Side-chain changes in a nanobody against ribonuclease HIII

The target was the RNase H type-2 domain of ribonuclease HIII from Exiguobacterium sibiricum. Its site combined strands offering backbone hydrogen bonds with flanking helices and loops, where nonpolar patches lay among charged side chains.

Target sequence: WSVVGSDEVGKGDFFGPLVVVAAYVDKTKIELVRELGVRDSKNVSDPEIRTIARDLHAVIPYEYRILHNPDYNRMQRTMTQGKMTALLHNSALNGLLTRLDEPPQAILIDQFAEKAVYYKHLSGETNQVKDNVYFSTKAEGIHVAVAAASILARAIFLKEMDQLSRQTGTEIPKGAGAKVDQVAASLLLRYGPERLQEWTKYHFANTKKAEALAKK

Starting nanobody (VHH) sequence: EVQLVESGGGVVQPGGSLRLSCAASGFSFDSAQMYWYRQAAGIERELIASIDELDGTNYVKSVKGRFTISRDNSENTMYLQMNSLRAEDTGLYYCATITFSGLSFSGPYHWGQGTLVTVSS

Predicted starting complex, target first:
Amino acid sequence: WSVVGSDEVGKGDFFGPLVVVAAYVDKTKIELVRELGVRDSKNVSDPEIRTIARDLHAVIPYEYRILHNPDYNRMQRTMTQGKMTALLHNSALNGLLTRLDEPPQAILIDQFAEKAVYYKHLSGETNQVKDNVYFSTKAEGIHVAVAAASILARAIFLKEMDQLSRQTGTEIPKGAGAKVDQVAASLLLRYGPERLQEWTKYHFANTKKAEALAKK
Amino acid sequence: EVQLVESGGGVVQPGGSLRLSCAASGFSFDSAQMYWYRQAAGIERELIASIDELDGTNYVKSVKGRFTISRDNSENTMYLQMNSLRAEDTGLYYCATITFSGLSFSGPYHWGQGTLVTVSS
């Protein structure tokens, strides 16, 4: 089957953007894509992600959308992360579909919300991608297009994190754990709260934890 | 504010070459997906090439092998090298990008004003 897959990266990360990729894998290219090392992205190291993504850009068409921290924080005042994610998926899918010679046989979205909730989030959009759209929480195991989208999204996210590390002069950790709180506190002390908002999903509990640590 | 300024257009003979530039400001150029579009008289703009944050490139069939998209992140500038130009390549060439500063998620493109390429036989 020739499939468009989509996936997101960054929802649970305090630092860095929200990234969505839509990728198309023609049925004749499935084996080539697997030979490049595309598989369940949880089993792929960060260096391998960067290598596989570089090879993929020459083989398959894809579209991505990045919601950077300043725009994320502005939108978060009036919409949920789930709605932002749905809007980004729909935008990336629309962009990719306009570049394909033939419609895909299926569109598979790595499920982050129930189908009804996803389309409720899109109710205000004039161009909603609805035809042959499927949702699965195990989408990477169903079709390699979703695994390809996931790997591309992680590669973009990692490059964005590299840029943040350069801008801040500090190695920026992934996730939302205690290490993240400590790094956030150090950045808050060095650069102040306005600059911290440029690099973080500011509504996360990590902000308050970092403020408490900075007072010590 | 987002600004995109194209340059390098002109008149050229069939088979000739031109190099277009797009100077960008007001957004994170290093992370942007950037596009070249062209518009012939009386026709809608058509996407011809794109370049992404991972330096992945894409071309429509009519220009593949003749045009090369590239960028220089230190100069915030994207380029389009156009070789083996044909009469049908005549048109207004635009650079474009997508940002979400305007709360739109349905193709919120920012456009330059365009640079004219004329291929006369």

Every structure and binding outcome here came from computation rather than experiment. Numbering is sequential along each chain, not by an antibody scheme. Each mutant was made from the working design, the best binder up to that point, and compared with it.

Under G56S, interaction with the target was predicted to be strongly disfavoured. Binder Gly56 in CDR2 had only grazed target His57 and Tyr62, and the mutant could not be placed reliably. The loop may have depended on glycine's small size or backbone freedom.

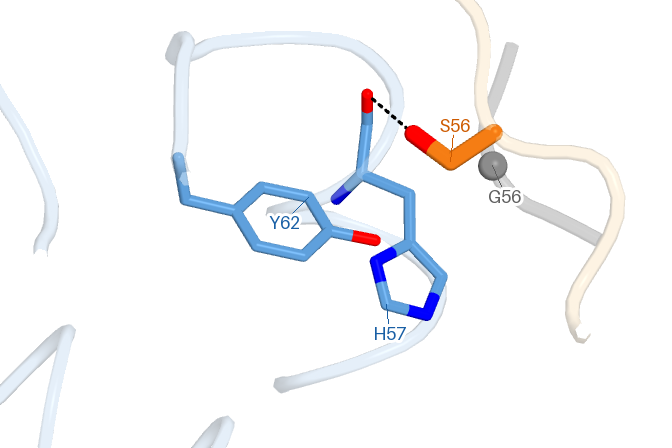
G56S is shown with the old side chain gray, the new one orange, and target His57 and Tyr62 blue. Dashes in these pictures mark polar contacts in a single prediction; the discussion ignores those that don't recur across predictions.

Benchmarked against the working design, I98V/S101R ranked higher for predicted binding, and both changes were kept. In CDR3, valine rested against target Arg65 as isoleucine had, while the new arginine traded a backbone hydrogen bond to target Arg74 for a faint contact with Asp71. That acidic neighbour may have suited a positive charge, but neither change was tested alone.

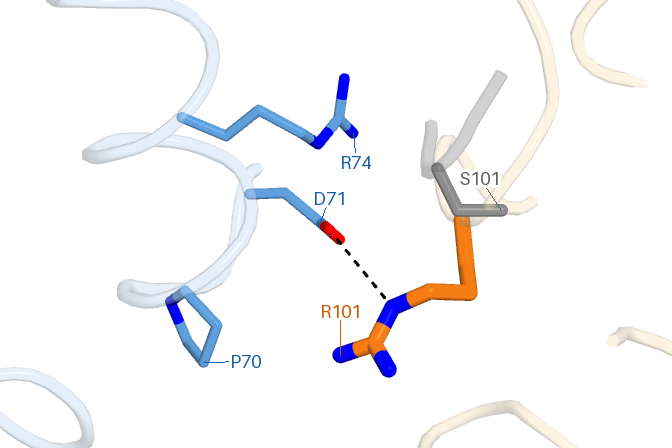
S101R is shown with target Pro70, Asp71 and Arg74.

T99N/S106T appeared inconsequential for modelled binding and was dropped. Binder position 99 made no lasting target contact with either side chain, and threonine at 106, like serine, hydrogen-bonded to target Glu125.

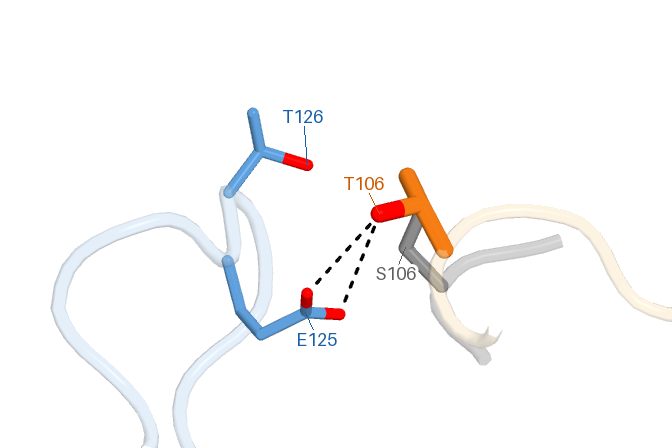
S106T is shown with target Glu125 and Thr126.

Q33I/R101A on the binder sent predicted binding far down. Binder Gln33 had lain against target Tyr64 and hydrogen-bonded to its backbone, while Arg101 had brushed target Asp71. The mutant gave no dependable structure, so the loss could not be traced to either change.

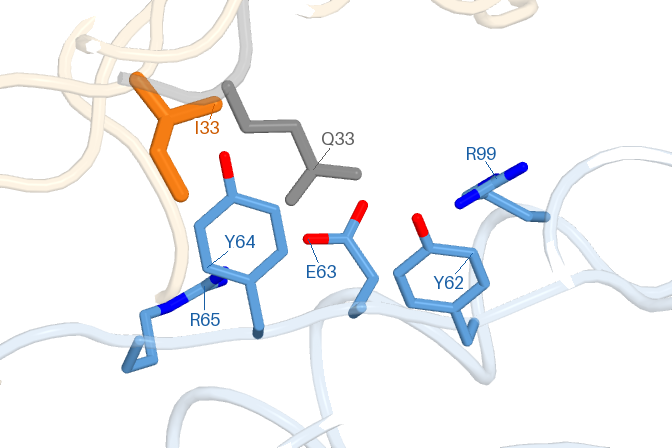
Q33I is shown with target Tyr62, Glu63 and Tyr64.

The computed call for D30Y was that binding went up, and the change was carried forward. Where the CDR1 aspartate had scarcely reached target Gln163, tyrosine lay against it. The ring probably covered more of this helix, and removing a negative charge near target Glu160 may also have helped.

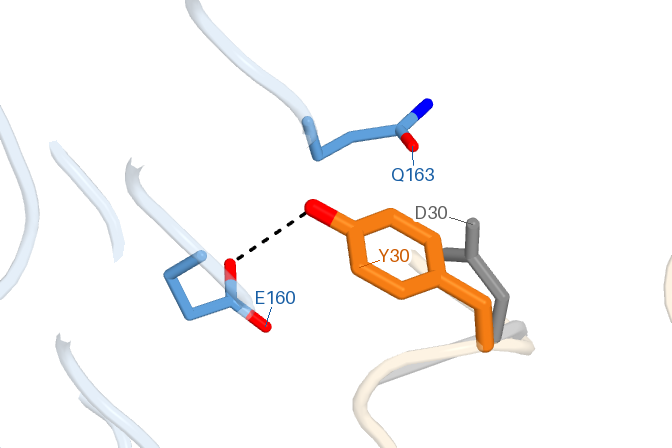
D30Y is shown with target Glu160 and Gln163.

With S31L/S50E, the modelled interaction was heavily disfavoured. Binder Ser31 had hydrogen-bonded to target Tyr64 and Glu160, whereas leucine leaned on target His68. Binder Glu50 gained a salt bridge to target Arg99, but the nanobody shifted, and its Ala32 and Gln33 lost their backbone bonds to target Tyr64. The new ion pair apparently could not repay that disruption.

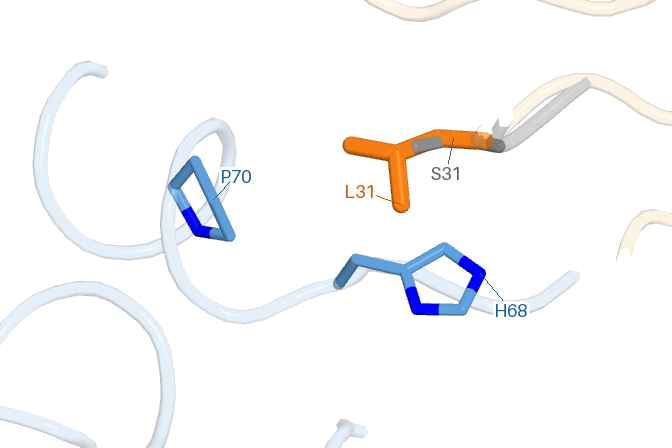
S31L is shown with target His68 and Pro70, the old binder overlaid on the new pose.

Set against the working design, E53N ranked lower for predicted binding. Binder Glu53 had lain along target Lys159 and Glu160, despite sharing the latter's charge. Asparagine removed that repulsion and turned to target Tyr64, but binder Leu54 lost its hold on target Ala155 and Lys159. Reduced packing against the helix may have outweighed the added hydrogen bonds.

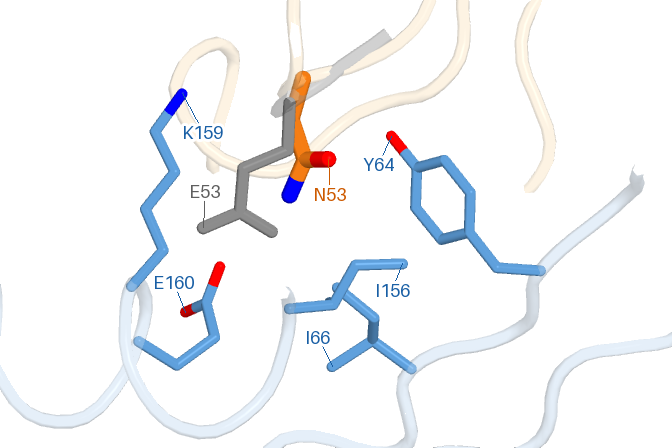
E53N is shown with target Tyr64, Lys159 and Glu160.

S50Y/L54M appeared detrimental to computed binding. Tyrosine engaged target Arg99, which serine had hardly reached, but methionine left the leucine's patch of target Ala155, Ile156 and Lys159 for Ala53 and His57. Vacating that patch was a plausible cost, though the changes were not separated.

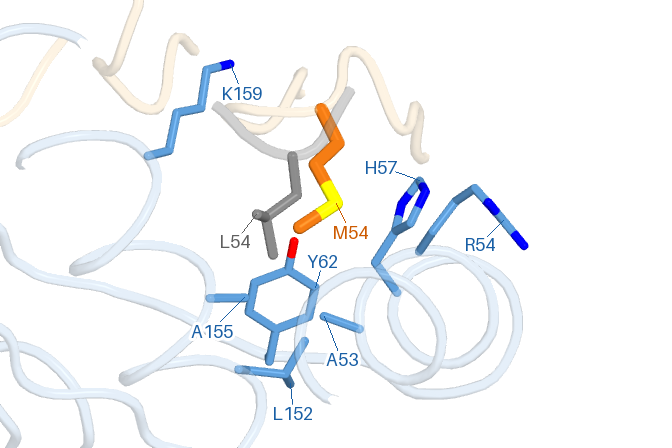
L54M is shown with target Ala53, His57, Ala155 and Lys159.

Q33I/E53M on the binder left predicted binding flat, so neither change was kept. Isoleucine stayed against target Glu63 and Tyr64 without glutamine's hydrogen bonds, while methionine added nonpolar contact with target Tyr64 and Ile156. Gain and loss may have cancelled.

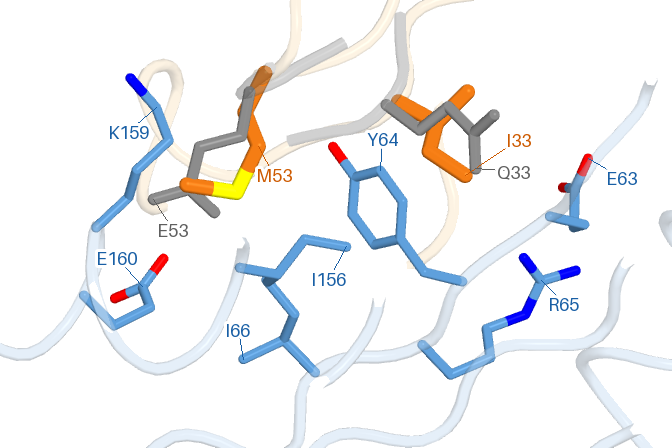
Q33I/E53M is shown with target Glu63, Tyr64 and Ile156.

For E53M/R101S, the computed call was level binding. Methionine again reached target Ile156, and the serine's backbone bonded to target Asp71 and Arg74. Binder Leu54 lost contact with target Ala155, perhaps offsetting those additions.

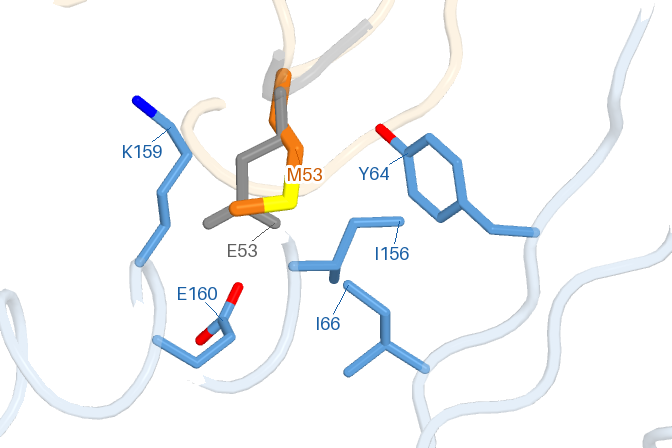
E53M is shown with target Tyr64, Ile156 and Lys159.

Under Y30S/E53M, the interaction was expected to be essentially unaffected. Serine replaced the ring's contact with target Gln163 by a hydrogen bond, and methionine sat much as before. In each pairing, E53M had broadened contact at its own position without a net advantage.

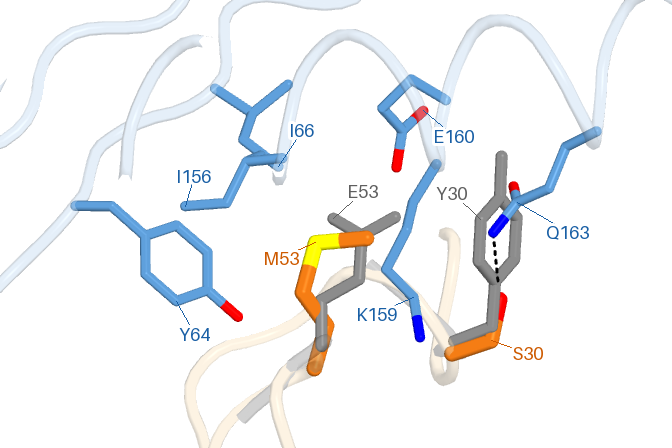
Y30S/E53M is shown with target Tyr64, Ile156 and Gln163.

Compared with the working design, E53W/F105M ranked about equally for modelled binding. Tryptophan spread further than glutamate, covering target Tyr62, Tyr64, Ala155 and Ile156. Methionine retained phenylalanine's contacts with target Met75, Leu87 and Leu88, suggesting that this greasy patch did not strictly require a ring.

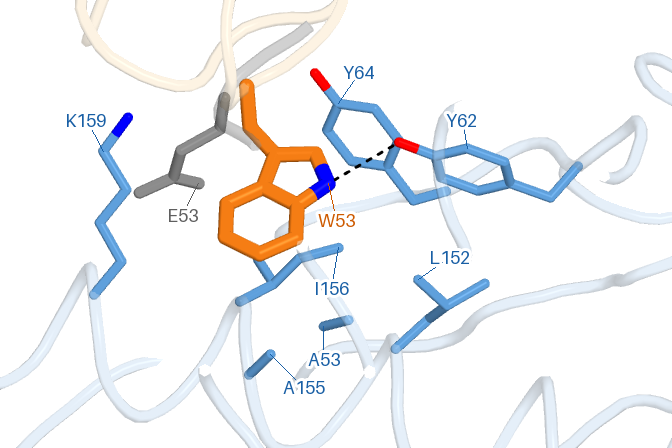
E53W is shown with target Tyr62, Tyr64, Ala155 and Ile156.

Y35W/E53V appeared slightly beneficial to predicted binding, and this mutant became the working design. Tryptophan exchanged tyrosine's hydrogen bond to target Glu63 for packing against Glu63 and Arg99. Valine nestled among target Tyr64, Ile156 and Lys159, keeping the backbone bond to Tyr64 and removing the like charge beside Glu160. Either change could have supplied the small gain.

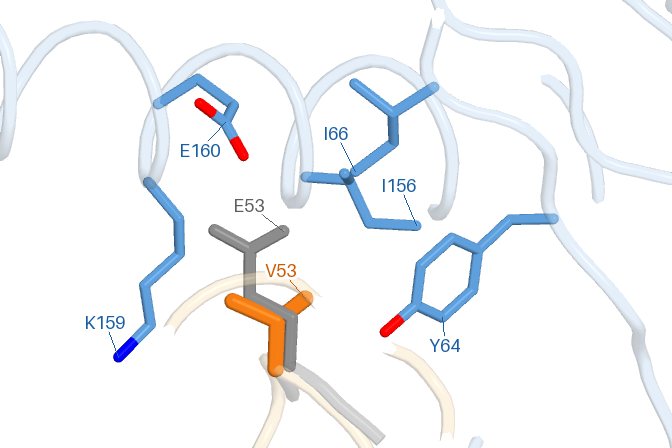
E53V is shown with target Tyr64, Ile156, Lys159 and Glu160.

Q33I/V98I on the binder held computed binding about steady and was set aside. Binder position 33 again lost its hydrogen bonds but remained against target Glu63 and Tyr64, and either branched residue at 98 met target Arg65. Q33I alone therefore seemed unlikely to explain the earlier fall with Q33I/R101A.

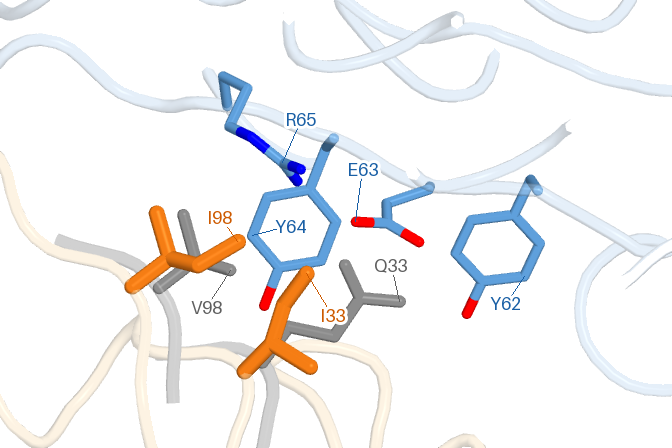
Q33I/V98I is shown with target Glu63, Tyr64 and Arg65.

The prediction for D52L was flat binding. Leucine gave up aspartate's hydrogen bond to target Tyr62, but stayed against Tyr62 and Tyr64 and also reached His57. Extra nonpolar contact among these rings may have compensated.

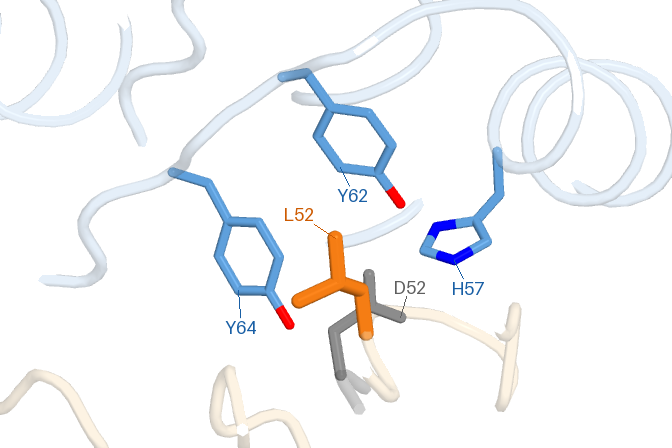
D52L is shown with target His57, Tyr62 and Tyr64.

With L54V, the modelled interaction was about unchanged. The shorter valine only skimmed target Ala155 and Ile156, against which leucine had sat firmly. Close packing here was apparently dispensable, which weakened the vacated patch as a full explanation for S50Y/L54M.

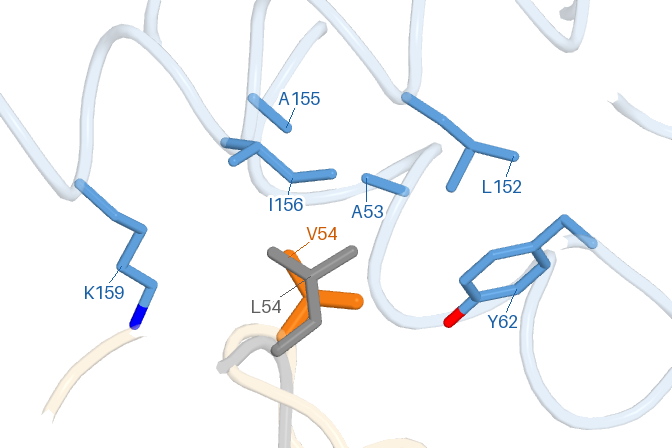
L54V is shown with target Ala155, Ile156 and Lys159.

Relative to the working design, L54E/F100N ranked far lower for predicted binding. Glutamate moved from the leucine's helical patch to target His57. Binder Phe100 had pressed against target Arg65, Leu67 and Leu88, whereas asparagine offered a hydrogen bond to the backbone of target Ile66. Polar groups probably suited these largely nonpolar surfaces poorly, although each change's share was unknown.

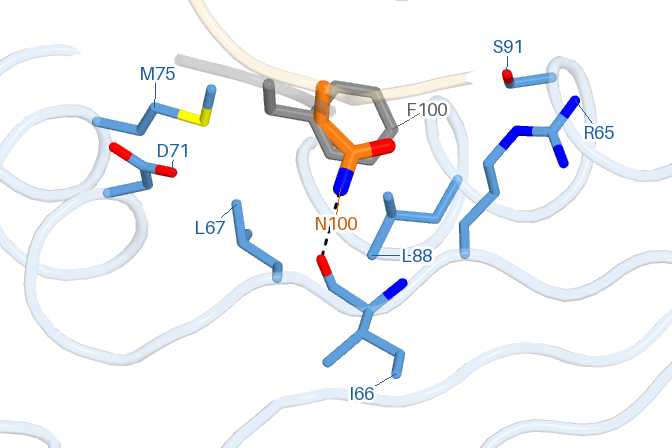
F100N is shown with target Arg65, Ile66, Leu67 and Leu88.

G56N/S106Y was probably detrimental to computed binding. Asparagine engaged target His57 and Tyr62 more than glycine had, but tyrosine lost serine's hydrogen bonds to target Glu125 and made little contact in return. Either those lost bonds or strain from replacing glycine could have mattered.

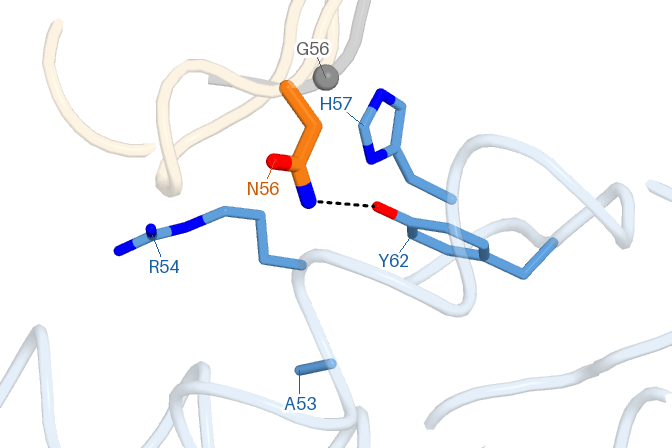
G56N is shown with target His57 and Tyr62.

A32S on the binder probably lowered predicted binding. Both residues made the same backbone bond to target Tyr64, so the local contacts gave no explanation. Further away, binder Tyr30 parted from target Gln163, and binder Arg101 lost its salt bridge to target Asp71.

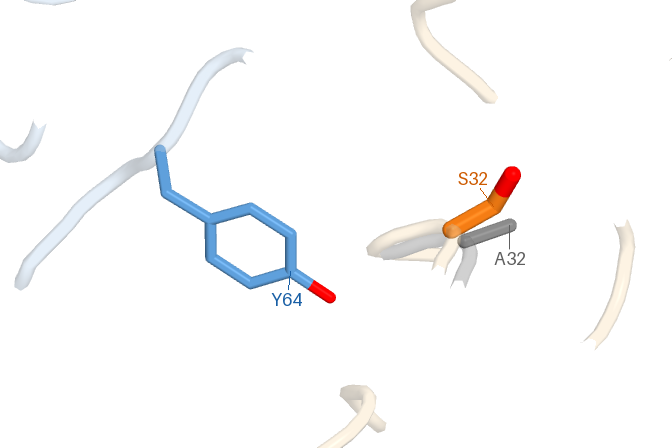
A32S is shown with target Tyr64.

The best design overall carried D30Y/Y35W/E53V/I98V/S101R. It ranked far above the start for predicted binding, with a confidently modelled interface.

Final sequence: EVQLVESGGGVVQPGGSLRLSCAASGFSFYSAQMWWYRQAAGIERELIASIDVLDGTNYVKSVKGRFTISRDNSENTMYLQMNSLRAEDTGLYYCATVTFRGLSFSGPYHWGQGTLVTVSS

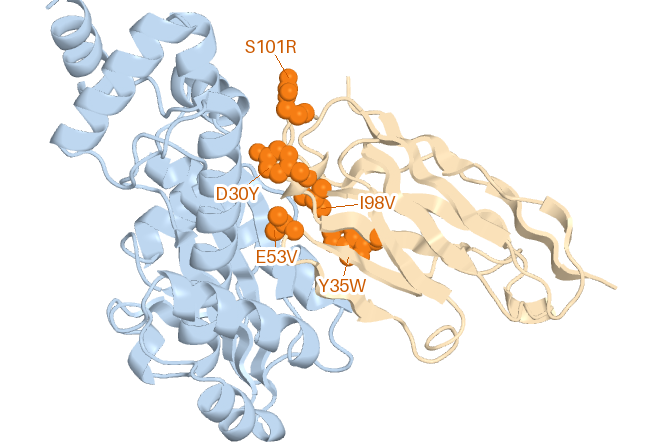
The final complex is shown with the target pale blue, the binder pale orange, and side chains differing from the start as orange spheres.

Taken together, the predictions favoured a binder whose backbone at positions 31 to 33 and 53 hydrogen-bonded to target Tyr64, with small residues at 31 and 32. In CDR3 they favoured large nonpolar side chains, with Phe100 against target Leu67 and Leu88 and Phe105, or perhaps methionine, against target Met75, Leu87 and Leu88. A small hydroxyl residue at binder position 106 suited target Glu125.

Binder Tyr30 beside target Gln163 was the only gain shown by a single change, while Trp35, Val53, Val98 and Arg101 were favoured as members of pairs. Binder positions 33, 52, 53 and 54 accepted certain nonpolar alternatives. The predictions argued against replacing binder Gly56, against asparagine at 53 and, from paired changes only, against polar residues at 54 and 100 or larger ones at 31, 50 and probably 106.